The target was an Arm DNA-binding domain-containing protein from Flavobacteriales.

Target sequence: MQTSKTFSIHFWLSAAKKKDDIAPLYARITVNGKRAEISLKRYLSVTYWDPIAKRAKPRTPNATALNAYLDQVYADLLECQKQLLSEFKLVTA

Starting minibinder sequence: HSRLSEELRRRKEEAVYDKVDIFLLHRLAYEVQLSLVERMLREDGISEEERRRRRERIDRGYENFLRRFERSAERLRRFLRLPQ

This is the structural model for those sequences.
């Protein structure tokens, strides 16, 4: 298996889908140029989101809890990616 | 022309890696969706019935992907066996 040049997971708030300044939060997974976007079924004001840090801004409502959850999801997905790559190596030999 | 033969070999390799990338992408998306349902139970207070219903839908969607993936994998195997 060729080593992937791009693998990333990040979270983004869809301002294009905002309603009354509240927008849905998504997880975007990229594997070598292919993307999947999954709604996290969580909504927050566009002014509470830091699109550069890809996290809720400090001192906004529930920011600490939300960012901790996002960190946990990110870590879990990295572990899953590591396990899947190992399984593919065993199968594709 | 040697360049054409090498290009076909490269295209076969790319097709295999694309298949692997597609599977990895869908498996990771599936894991995110499962994690989301667990968060909704703990944080948003959805019922156990709602949790089961959402998980069943997620599982069905992934199973549908796996069936399509296996069909696509068989087509790829036939392509890889074609002479250059």
């Amino acid at each position: 298996m060729q080593t992937s040049k791009t693998f990333s997971i990040h979270f983004w708030l869809s301002a294009a889908k905002k309603k009354d300044d509240i927008a849905p939060l998504y997880a975007r997974i990229t594997v070598n140029g292919k993307r999947a976007e999954i709604s996290l079924k969580r909504y927050l004001s566009v002014t509470y989101w830091d699109p550069i840090a890809k996290r809720a801004k400090p001192r906004t409502p529930n920011a600490t809890a939300l960012n901790a959850y996002l960190d946990q999801v990110y870590a879990d997905l990295l572990e899953c990616q590591k396990q899947l790559l190992s399984e593919f190596k065993l199968v594709t030999a | 022309h040697s360049r054409l033969s090498e290009e076909l070999r490269r295209r076969k390799e790319e097709a295999v890696y694309d298949k692997v990338d597609i599977f990895l992408l869908h498996r990771l998306a599936y894991e995110v969706q499962l994690s989301l349902v667990e968060r909704m139970l703990r944080e948003d207070g959805i019922s156990e019935e709602e949790r089961r219903r959402r998980r069943e839908r997620i599982d069905r969607g992934y199973e549908n992907f796996l069936r399509r993936f296996e069909r696509s994998a068989e087509r790829l195997r036939r392509f890889l066996r074609l002479p250059q």

All structures and outcomes were computed rather than measured, with each mutation judged from the predicted interface.

The first candidate, Val32→Arg in the binder's first helix, ranked worse than the starting sequence. Neither version could be placed on the target with confidence, so there were no reliable contacts to explain the difference.

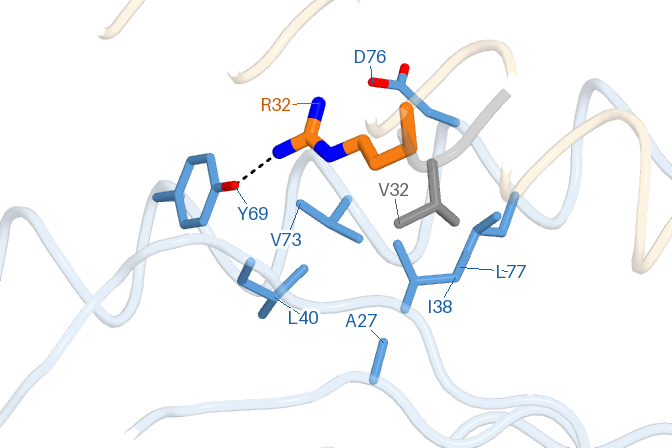
Val32→Arg, with the old side chain in gray, the new one in orange and target residues, including Ile38, Leu40 and Leu77, in blue. These views use one predicted model apiece and draw its polar contacts as dashes; the text goes by what most predictions agree on, which may be fewer bonds.

Leu25→Asp also scored below the starting sequence. It traded a hydrophobic side chain for a short, charged one, but the binder's position remained uncertain, and the loss could not be traced to any interaction.

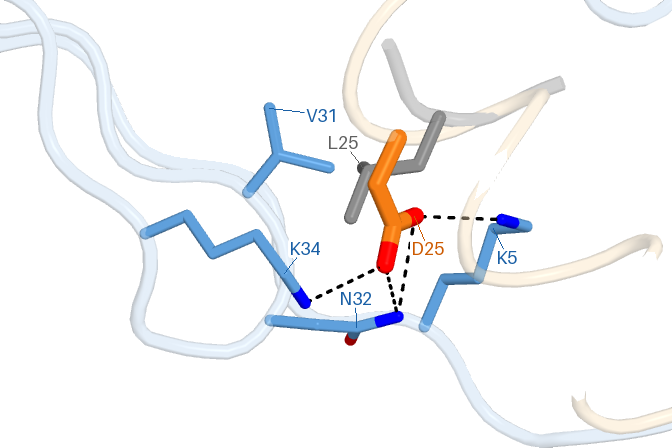
Leu25→Asp with target Val31, Asn32 and Lys34, the old binder superimposed on the new pose.

Arg27→Tyr and Glu43→Gln together were predicted to impair binding. Removing these two charges produced no well-defined complex to interpret, and the starting design remained the parent sequence.

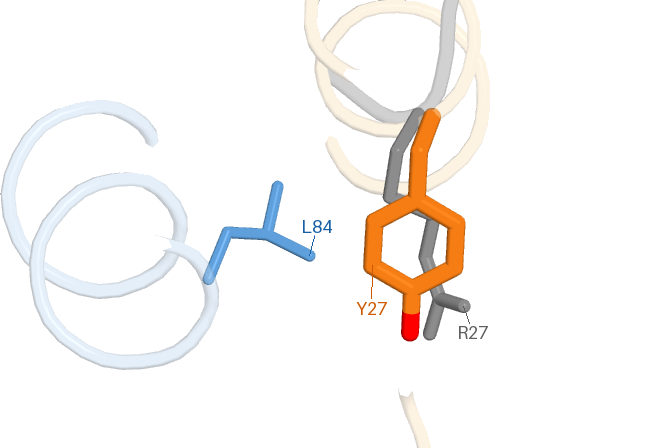
Arg27→Tyr with target Leu84.

With Val32→Ala, computed binding went up. The binder now took a definite position, with Ala32 just grazing target Ile38. Alanine suits a helix better than β-branched valine and lacks arginine's charge, which may have helped the helix settle against a nonpolar surface. This candidate became the parent sequence.

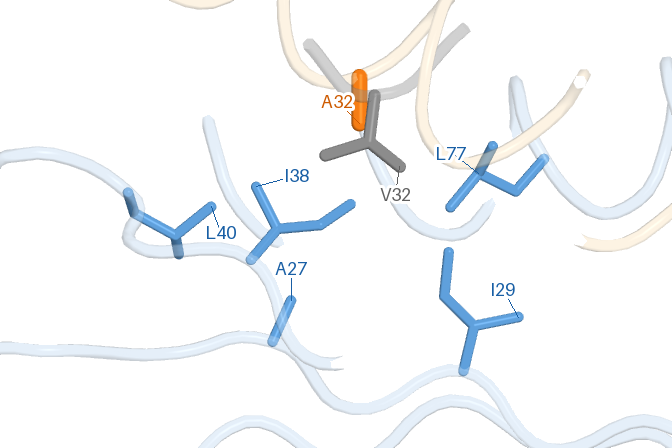
Val32→Ala with target Ile29, Ile38, Leu40 and Leu77.

Leu28→Ile with Asp44→Glu ranked far worse. In the parent sequence, Leu28 sat among the target's hydrophobic Phe7, Ile29, Leu77 and Cys80, while Asp44 formed a salt bridge with target Arg42. Both mutations were conservative, yet the binder no longer docked convincingly. Moving the branch at position 28 nearer the backbone may have spoiled a close fit, though the longer acid could also have contributed.

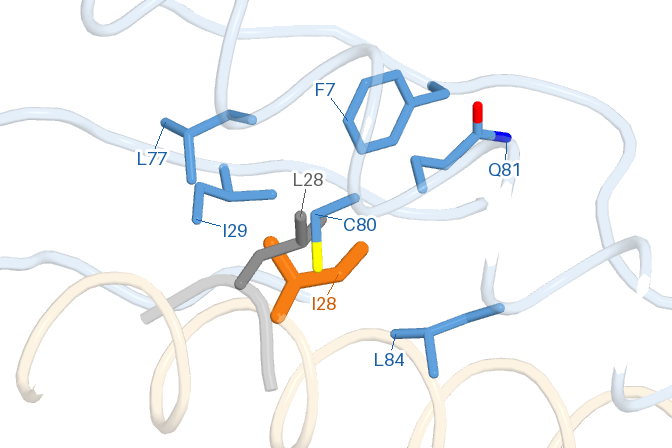
Leu28→Ile with target Phe7, Ile29, Leu77 and Cys80.

With Leu24→Gly and Leu36→Glu, computed binding fell sharply. Binder Leu24 had rested against target Val31, Gln81 and Leu84, and binder Leu36 against target Leu40 and Lys41. Without them, the placement became unreliable. Glycine removes a side chain and loosens a helix, and glutamate brings charge to a nonpolar contact, so either could have been responsible.

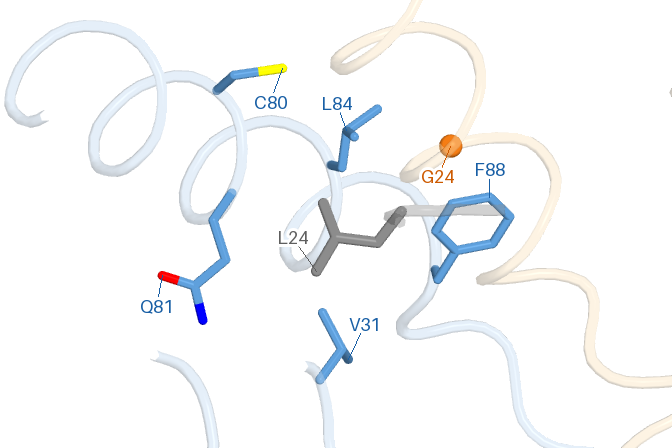
Leu24→Gly with target Val31, Gln81 and Leu84, the candidate superimposed on the earlier design's pose.

Ile22→Thr and Leu24→Met gave a far better predicted binder. Thr22 kept the contact that isoleucine had made with target Lys34. Met24 still met target Gln81 and Leu84 but exchanged Val31 for Leu85, and binder Tyr17 picked up target Thr3. Flexible methionine may have followed the target helix more comfortably, and polar threonine may have been a better neighbor for lysine, but their effects could not be separated. Both were carried forward.

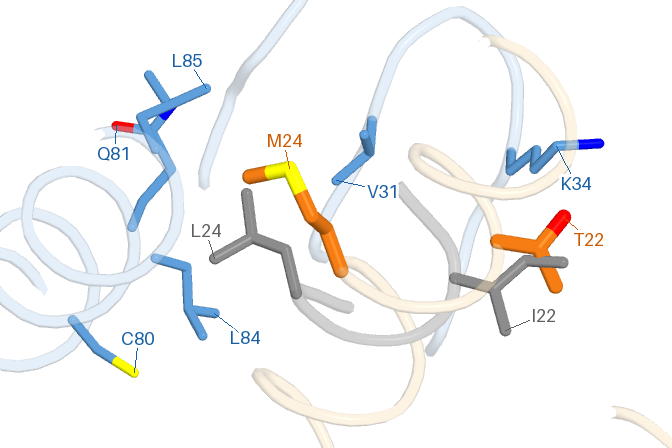
Leu24→Met and Ile22→Thr with target Lys34, Gln81, Leu84 and Leu85.

Leu25→Gln and Arg39→Phe were predicted to impair binding severely. Binder Leu25 had lain across the target's strands, touching Ile29, Val31, Lys34, Arg35 and Ala36, while binder Arg39 met target Tyr69 close to the like charge of Arg42. The candidate had no dependable placement. Any relief of that repulsion was presumably outweighed by putting a polar amide on the strands, by losing the arginine's contact, or by both.

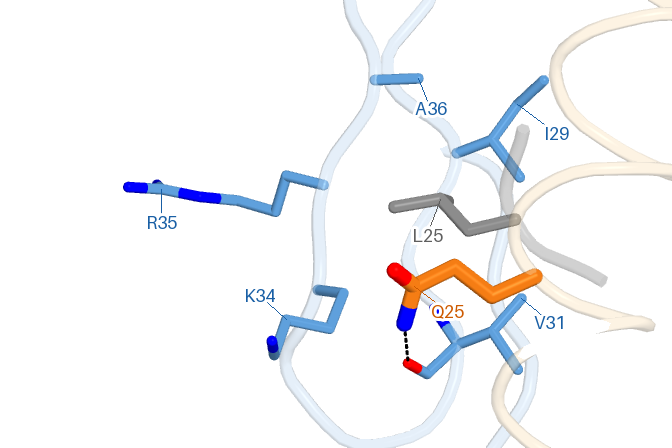
Leu25→Gln with target Ile29, Val31, Lys34, Arg35 and Ala36.

Asp21→Ser with Gln33→Asp scored below the parent sequence. Ser21 preserved the hydrogen bond to target Asn32 and the contact with Lys34, but lost target Val31 and offered the lysine no negative charge. Asp33 scarcely reached target Ile38, against which glutamine had lain. Binder Tyr17 moved from target Thr3 to Asn32, and binder Ala29 met Ile38, apparently without making up for the two shortened side chains.

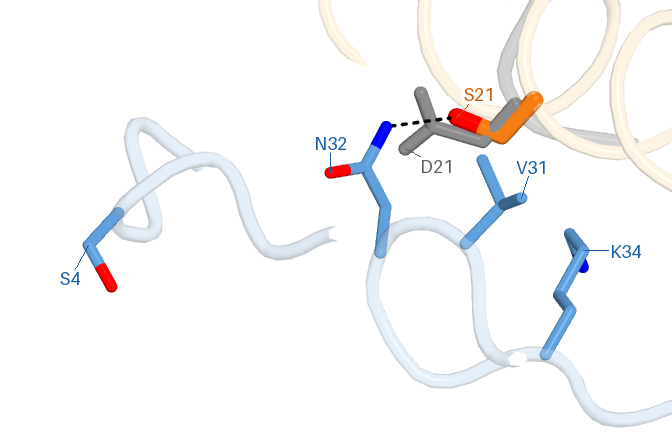
Asp21→Ser with target Val31, Asn32 and Lys34.

Thr22→Ile with Leu25→Thr made a much poorer predicted binder. Position 22 touched target Lys34 either way, but Thr25 reached only target Val31 and Lys34, giving up Ile29, Arg35 and Ala36. The reduced coverage of the strands was a likely cause, although reverting position 22 may have cost something too.

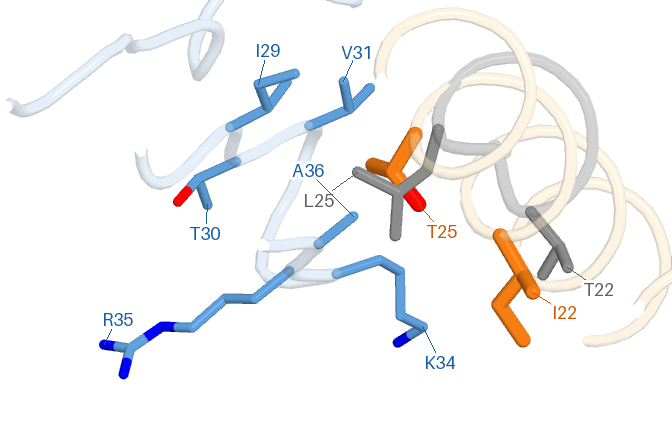
Leu25→Thr and Thr22→Ile with target Ile29, Val31, Lys34, Arg35 and Ala36.

The candidate carrying Tyr17→Ile and Glu31→Arg ranked better. Binder Glu31 had touched target Cys80, whereas Arg31 formed a salt bridge with target Asp76 and leaned on Leu77. Ile17 met target Gln2 in place of Met1 and Thr3, and binder Arg39 gained a hydrogen bond to the backbone of target Leu40. The new charge pair offered the most natural explanation, though it was not tested alone. Both mutations entered the parent sequence.

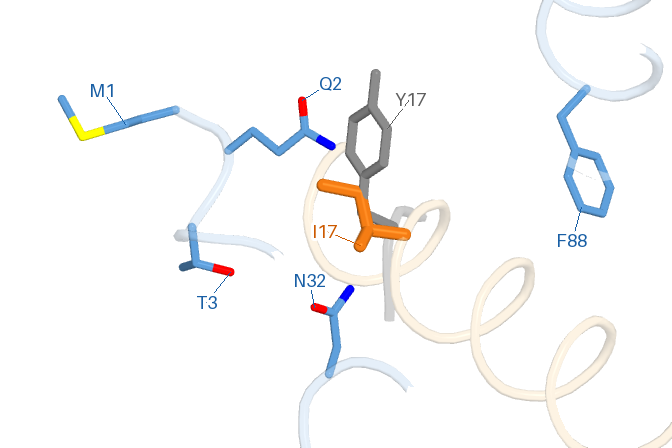
Tyr17→Ile with target Met1, Gln2 and Thr3.

Leu25→Ala and Leu28→Ile sent computed binding steeply down. Ala25 retained only target Val31, and Ile28 lost target Leu77 and Cys80 while picking up Leu84. Farther along the helix, binder Leu36 and Arg39 let go of target Leu40, and binder Glu43 lost its salt bridge to target Arg42. Disturbing the two central leucines seemed to loosen distant parts of the interface as well.

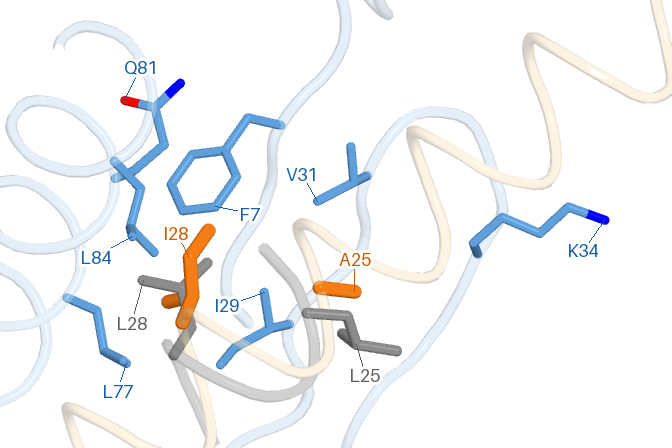
Leu28→Ile and Leu25→Ala with target Phe7, Ile29, Val31, Leu77 and Leu84.

Met24→Ile with Arg31→Tyr ranked worse. In the parent sequence, Met24 extended along target Gln81, Leu84, Leu85 and Phe88; isoleucine gained Val31 but gave up Gln81 and Leu85. Tyr31 lay against target Asp76 without being able to form a salt bridge, and binder Arg39 lost its backbone hydrogen bond. Either the shorter reach or the missing charge could have accounted for the decline.

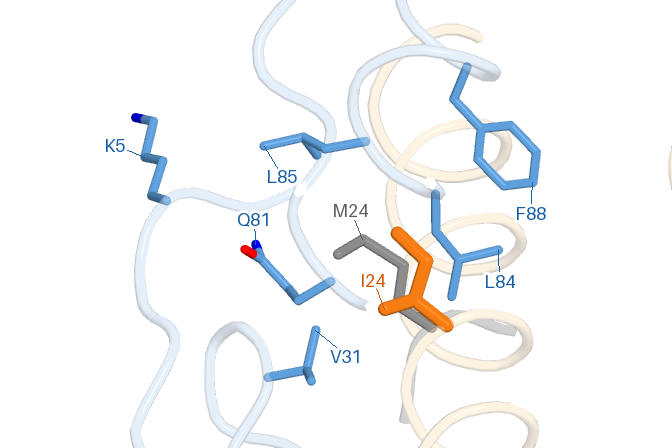
Met24→Ile with target Val31, Gln81, Leu84, Leu85 and Phe88.

Val20→Ile and Ser35→Tyr scored far below the parent sequence. Position 20 kept its contact with target Phe88. Serine had only brushed target Tyr69 and Val73, while Tyr35 pressed against Val73 and hydrogen-bonded to target Asp76. However, binder Leu36 lost target Lys41, and binder Arg39 lost its bond to target Leu40, suggesting that the large ring may have propped this end of the helix away.

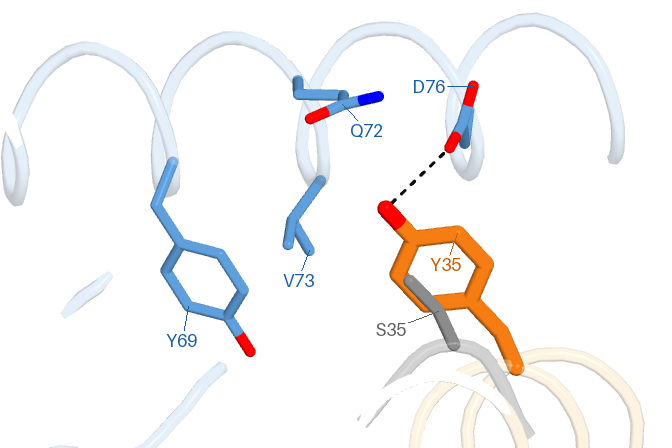
Ser35→Tyr with target Tyr69, Val73 and Asp76.

Asp18→Glu with Ala32→Leu left computed binding about the same. Either acid at position 18 formed a salt bridge with target Lys34. Ala32 by now touched target Leu77, and leucine added Ile38, Leu40 and Val73, while binder Leu36 lost target Lys41. There appeared to be room for a larger hydrophobic residue, but the extra contacts brought no net gain in this pairing, and neither mutation was kept.

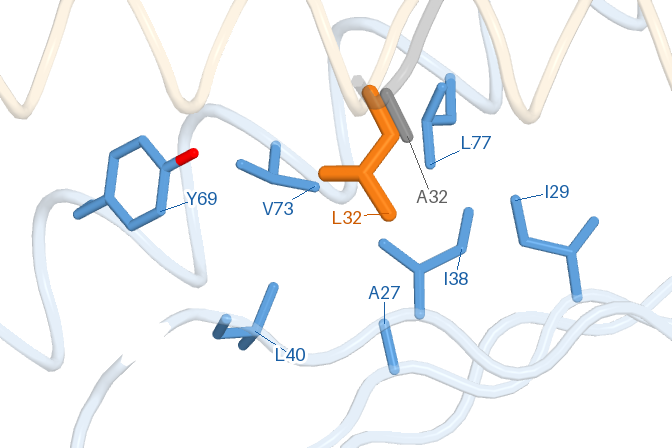
Ala32→Leu with target Ile38, Leu40, Val73 and Leu77.

Arg31→Pro and Asp44→Phe produced a far poorer predicted binder, whose position on the target was uncertain. The mutations removed the side chains that had formed salt bridges with target Asp76 and Arg42. Proline, which cannot donate a backbone hydrogen bond, probably also disrupted the middle of the binding helix.

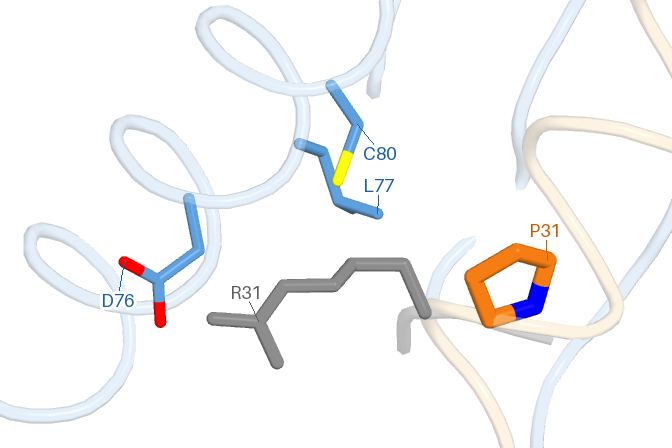
Arg31→Pro with target Asp76, Leu77 and Cys80.

After Ser35→Leu and Asp44→Glu, computed binding went down. Leu35 put a nonpolar group against charged target Asp76, and Glu44 made only glancing contact with target Arg42 in place of the salt bridge. Target Lys41 now met binder Met40 instead of Leu36. Bulk at position 35 again looked unhelpful, though the lost charge pair was an equally plausible cause.

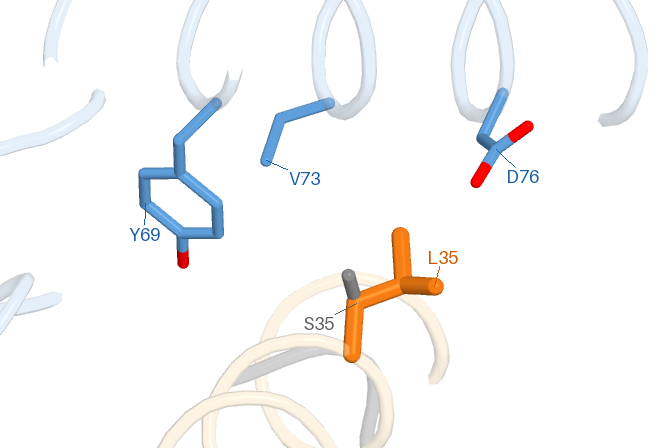
Ser35→Leu with target Tyr69, Val73 and Asp76.

Ala29→Gln with Ala32→Met ranked far worse. Where Ala29 had just skimmed the target's strands, glutamine met Ile38 and hydrogen-bonded to the backbone of Glu37. Met32 added target Ile38 and Asp76 to its Leu77 contact. Meanwhile, binder Leu28 slipped from target Leu77 toward Leu84, and binder Leu36 and Arg39 lost their holds on target Lys41 and Leu40, respectively. Enlarging both alanines at once probably displaced the helix.

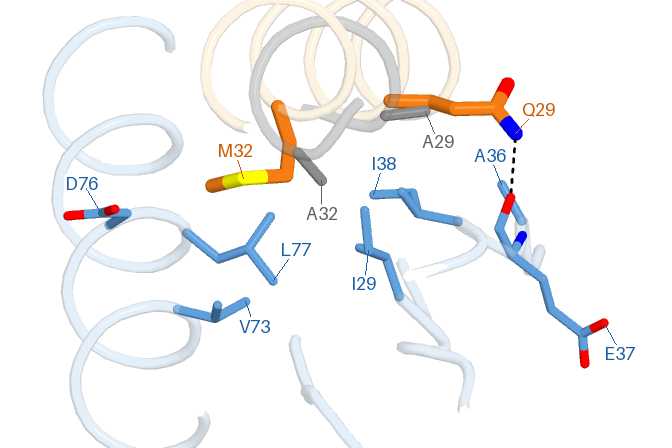
Ala32→Met and Ala29→Gln with target Glu37, Ile38, Asp76 and Leu77.

Met24→Leu and Arg39→Leu were predicted to impair binding greatly. Leu24 kept only target Leu84 from the methionine's contacts. Leu39 still touched target Tyr69 and removed the like charge near Arg42, but could not hydrogen-bond to the target backbone. Binder Phe23 also lost target Phe88, and binder Glu43 its salt bridge. With losses at both ends of the interface, neither mutation could be singled out.

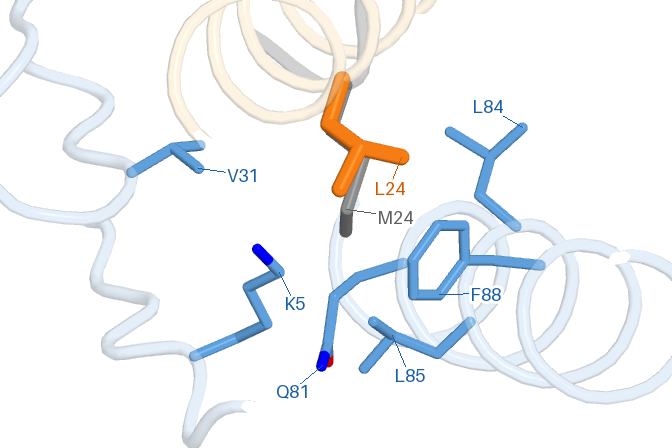
Met24→Leu with target Gln81, Leu84, Leu85 and Phe88.

The best design overall combined Tyr17→Ile, Ile22→Thr, Leu24→Met, Glu31→Arg and Val32→Ala. It ranked far better than the starting sequence, and its interface was predicted with confidence.

Final sequence: HSRLSEELRRRKEEAVIDKVDTFMLHRLAYRAQLSLVERMLREDGISEEERRRRRERIDRGYENFLRRFERSAERLRRFLRLPQ

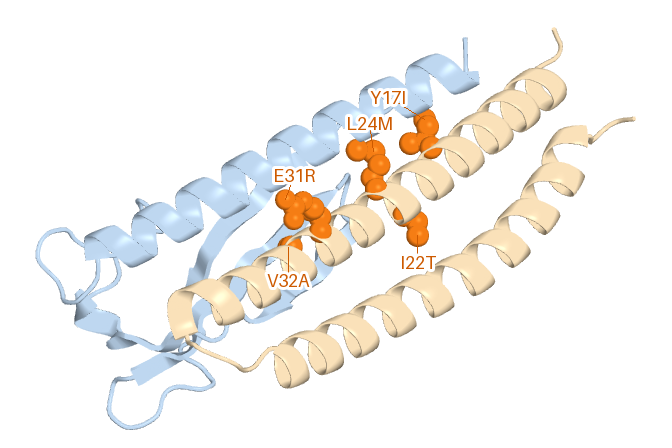
The final complex, with the target in pale blue, the binder in pale orange and the side chains that differ from the start as orange spheres.

The predictions favored a binder that laid one helix against the target's strands and adjoining helix, with a hydrophobic center. Binder Leu25 covered the strands around target Ile29 and Val31, binder Leu28 sat among target Phe7, Ile29, Leu77 and Cys80, and a flexible methionine at position 24 followed the target from Gln81 to Phe88. Binder Val20, Phe23 and Leu36 extended this nonpolar face. Small residues were favored at positions 29 and 35, and alanine suited position 32, where leucine also appeared to be tolerated.

Around that center, the predictions favored matched polar partners on the binder: an acid at 18 and threonine at 22 beside target Lys34, aspartate at 21 for target Asn32, arginine at 31 for target Asp76, arginine at 39 for the backbone of target Leu40, and Glu43 and Asp44 for target Arg42. They disfavored small or polar residues at 25, isoleucine at 28, bulk at 35 or at 29 and 32 together, and glycine or proline within the binding helix. Most mutations came in pairs, so these individual preferences remained inferences, but added contacts repeatedly failed to improve computed binding when existing ones were displaced.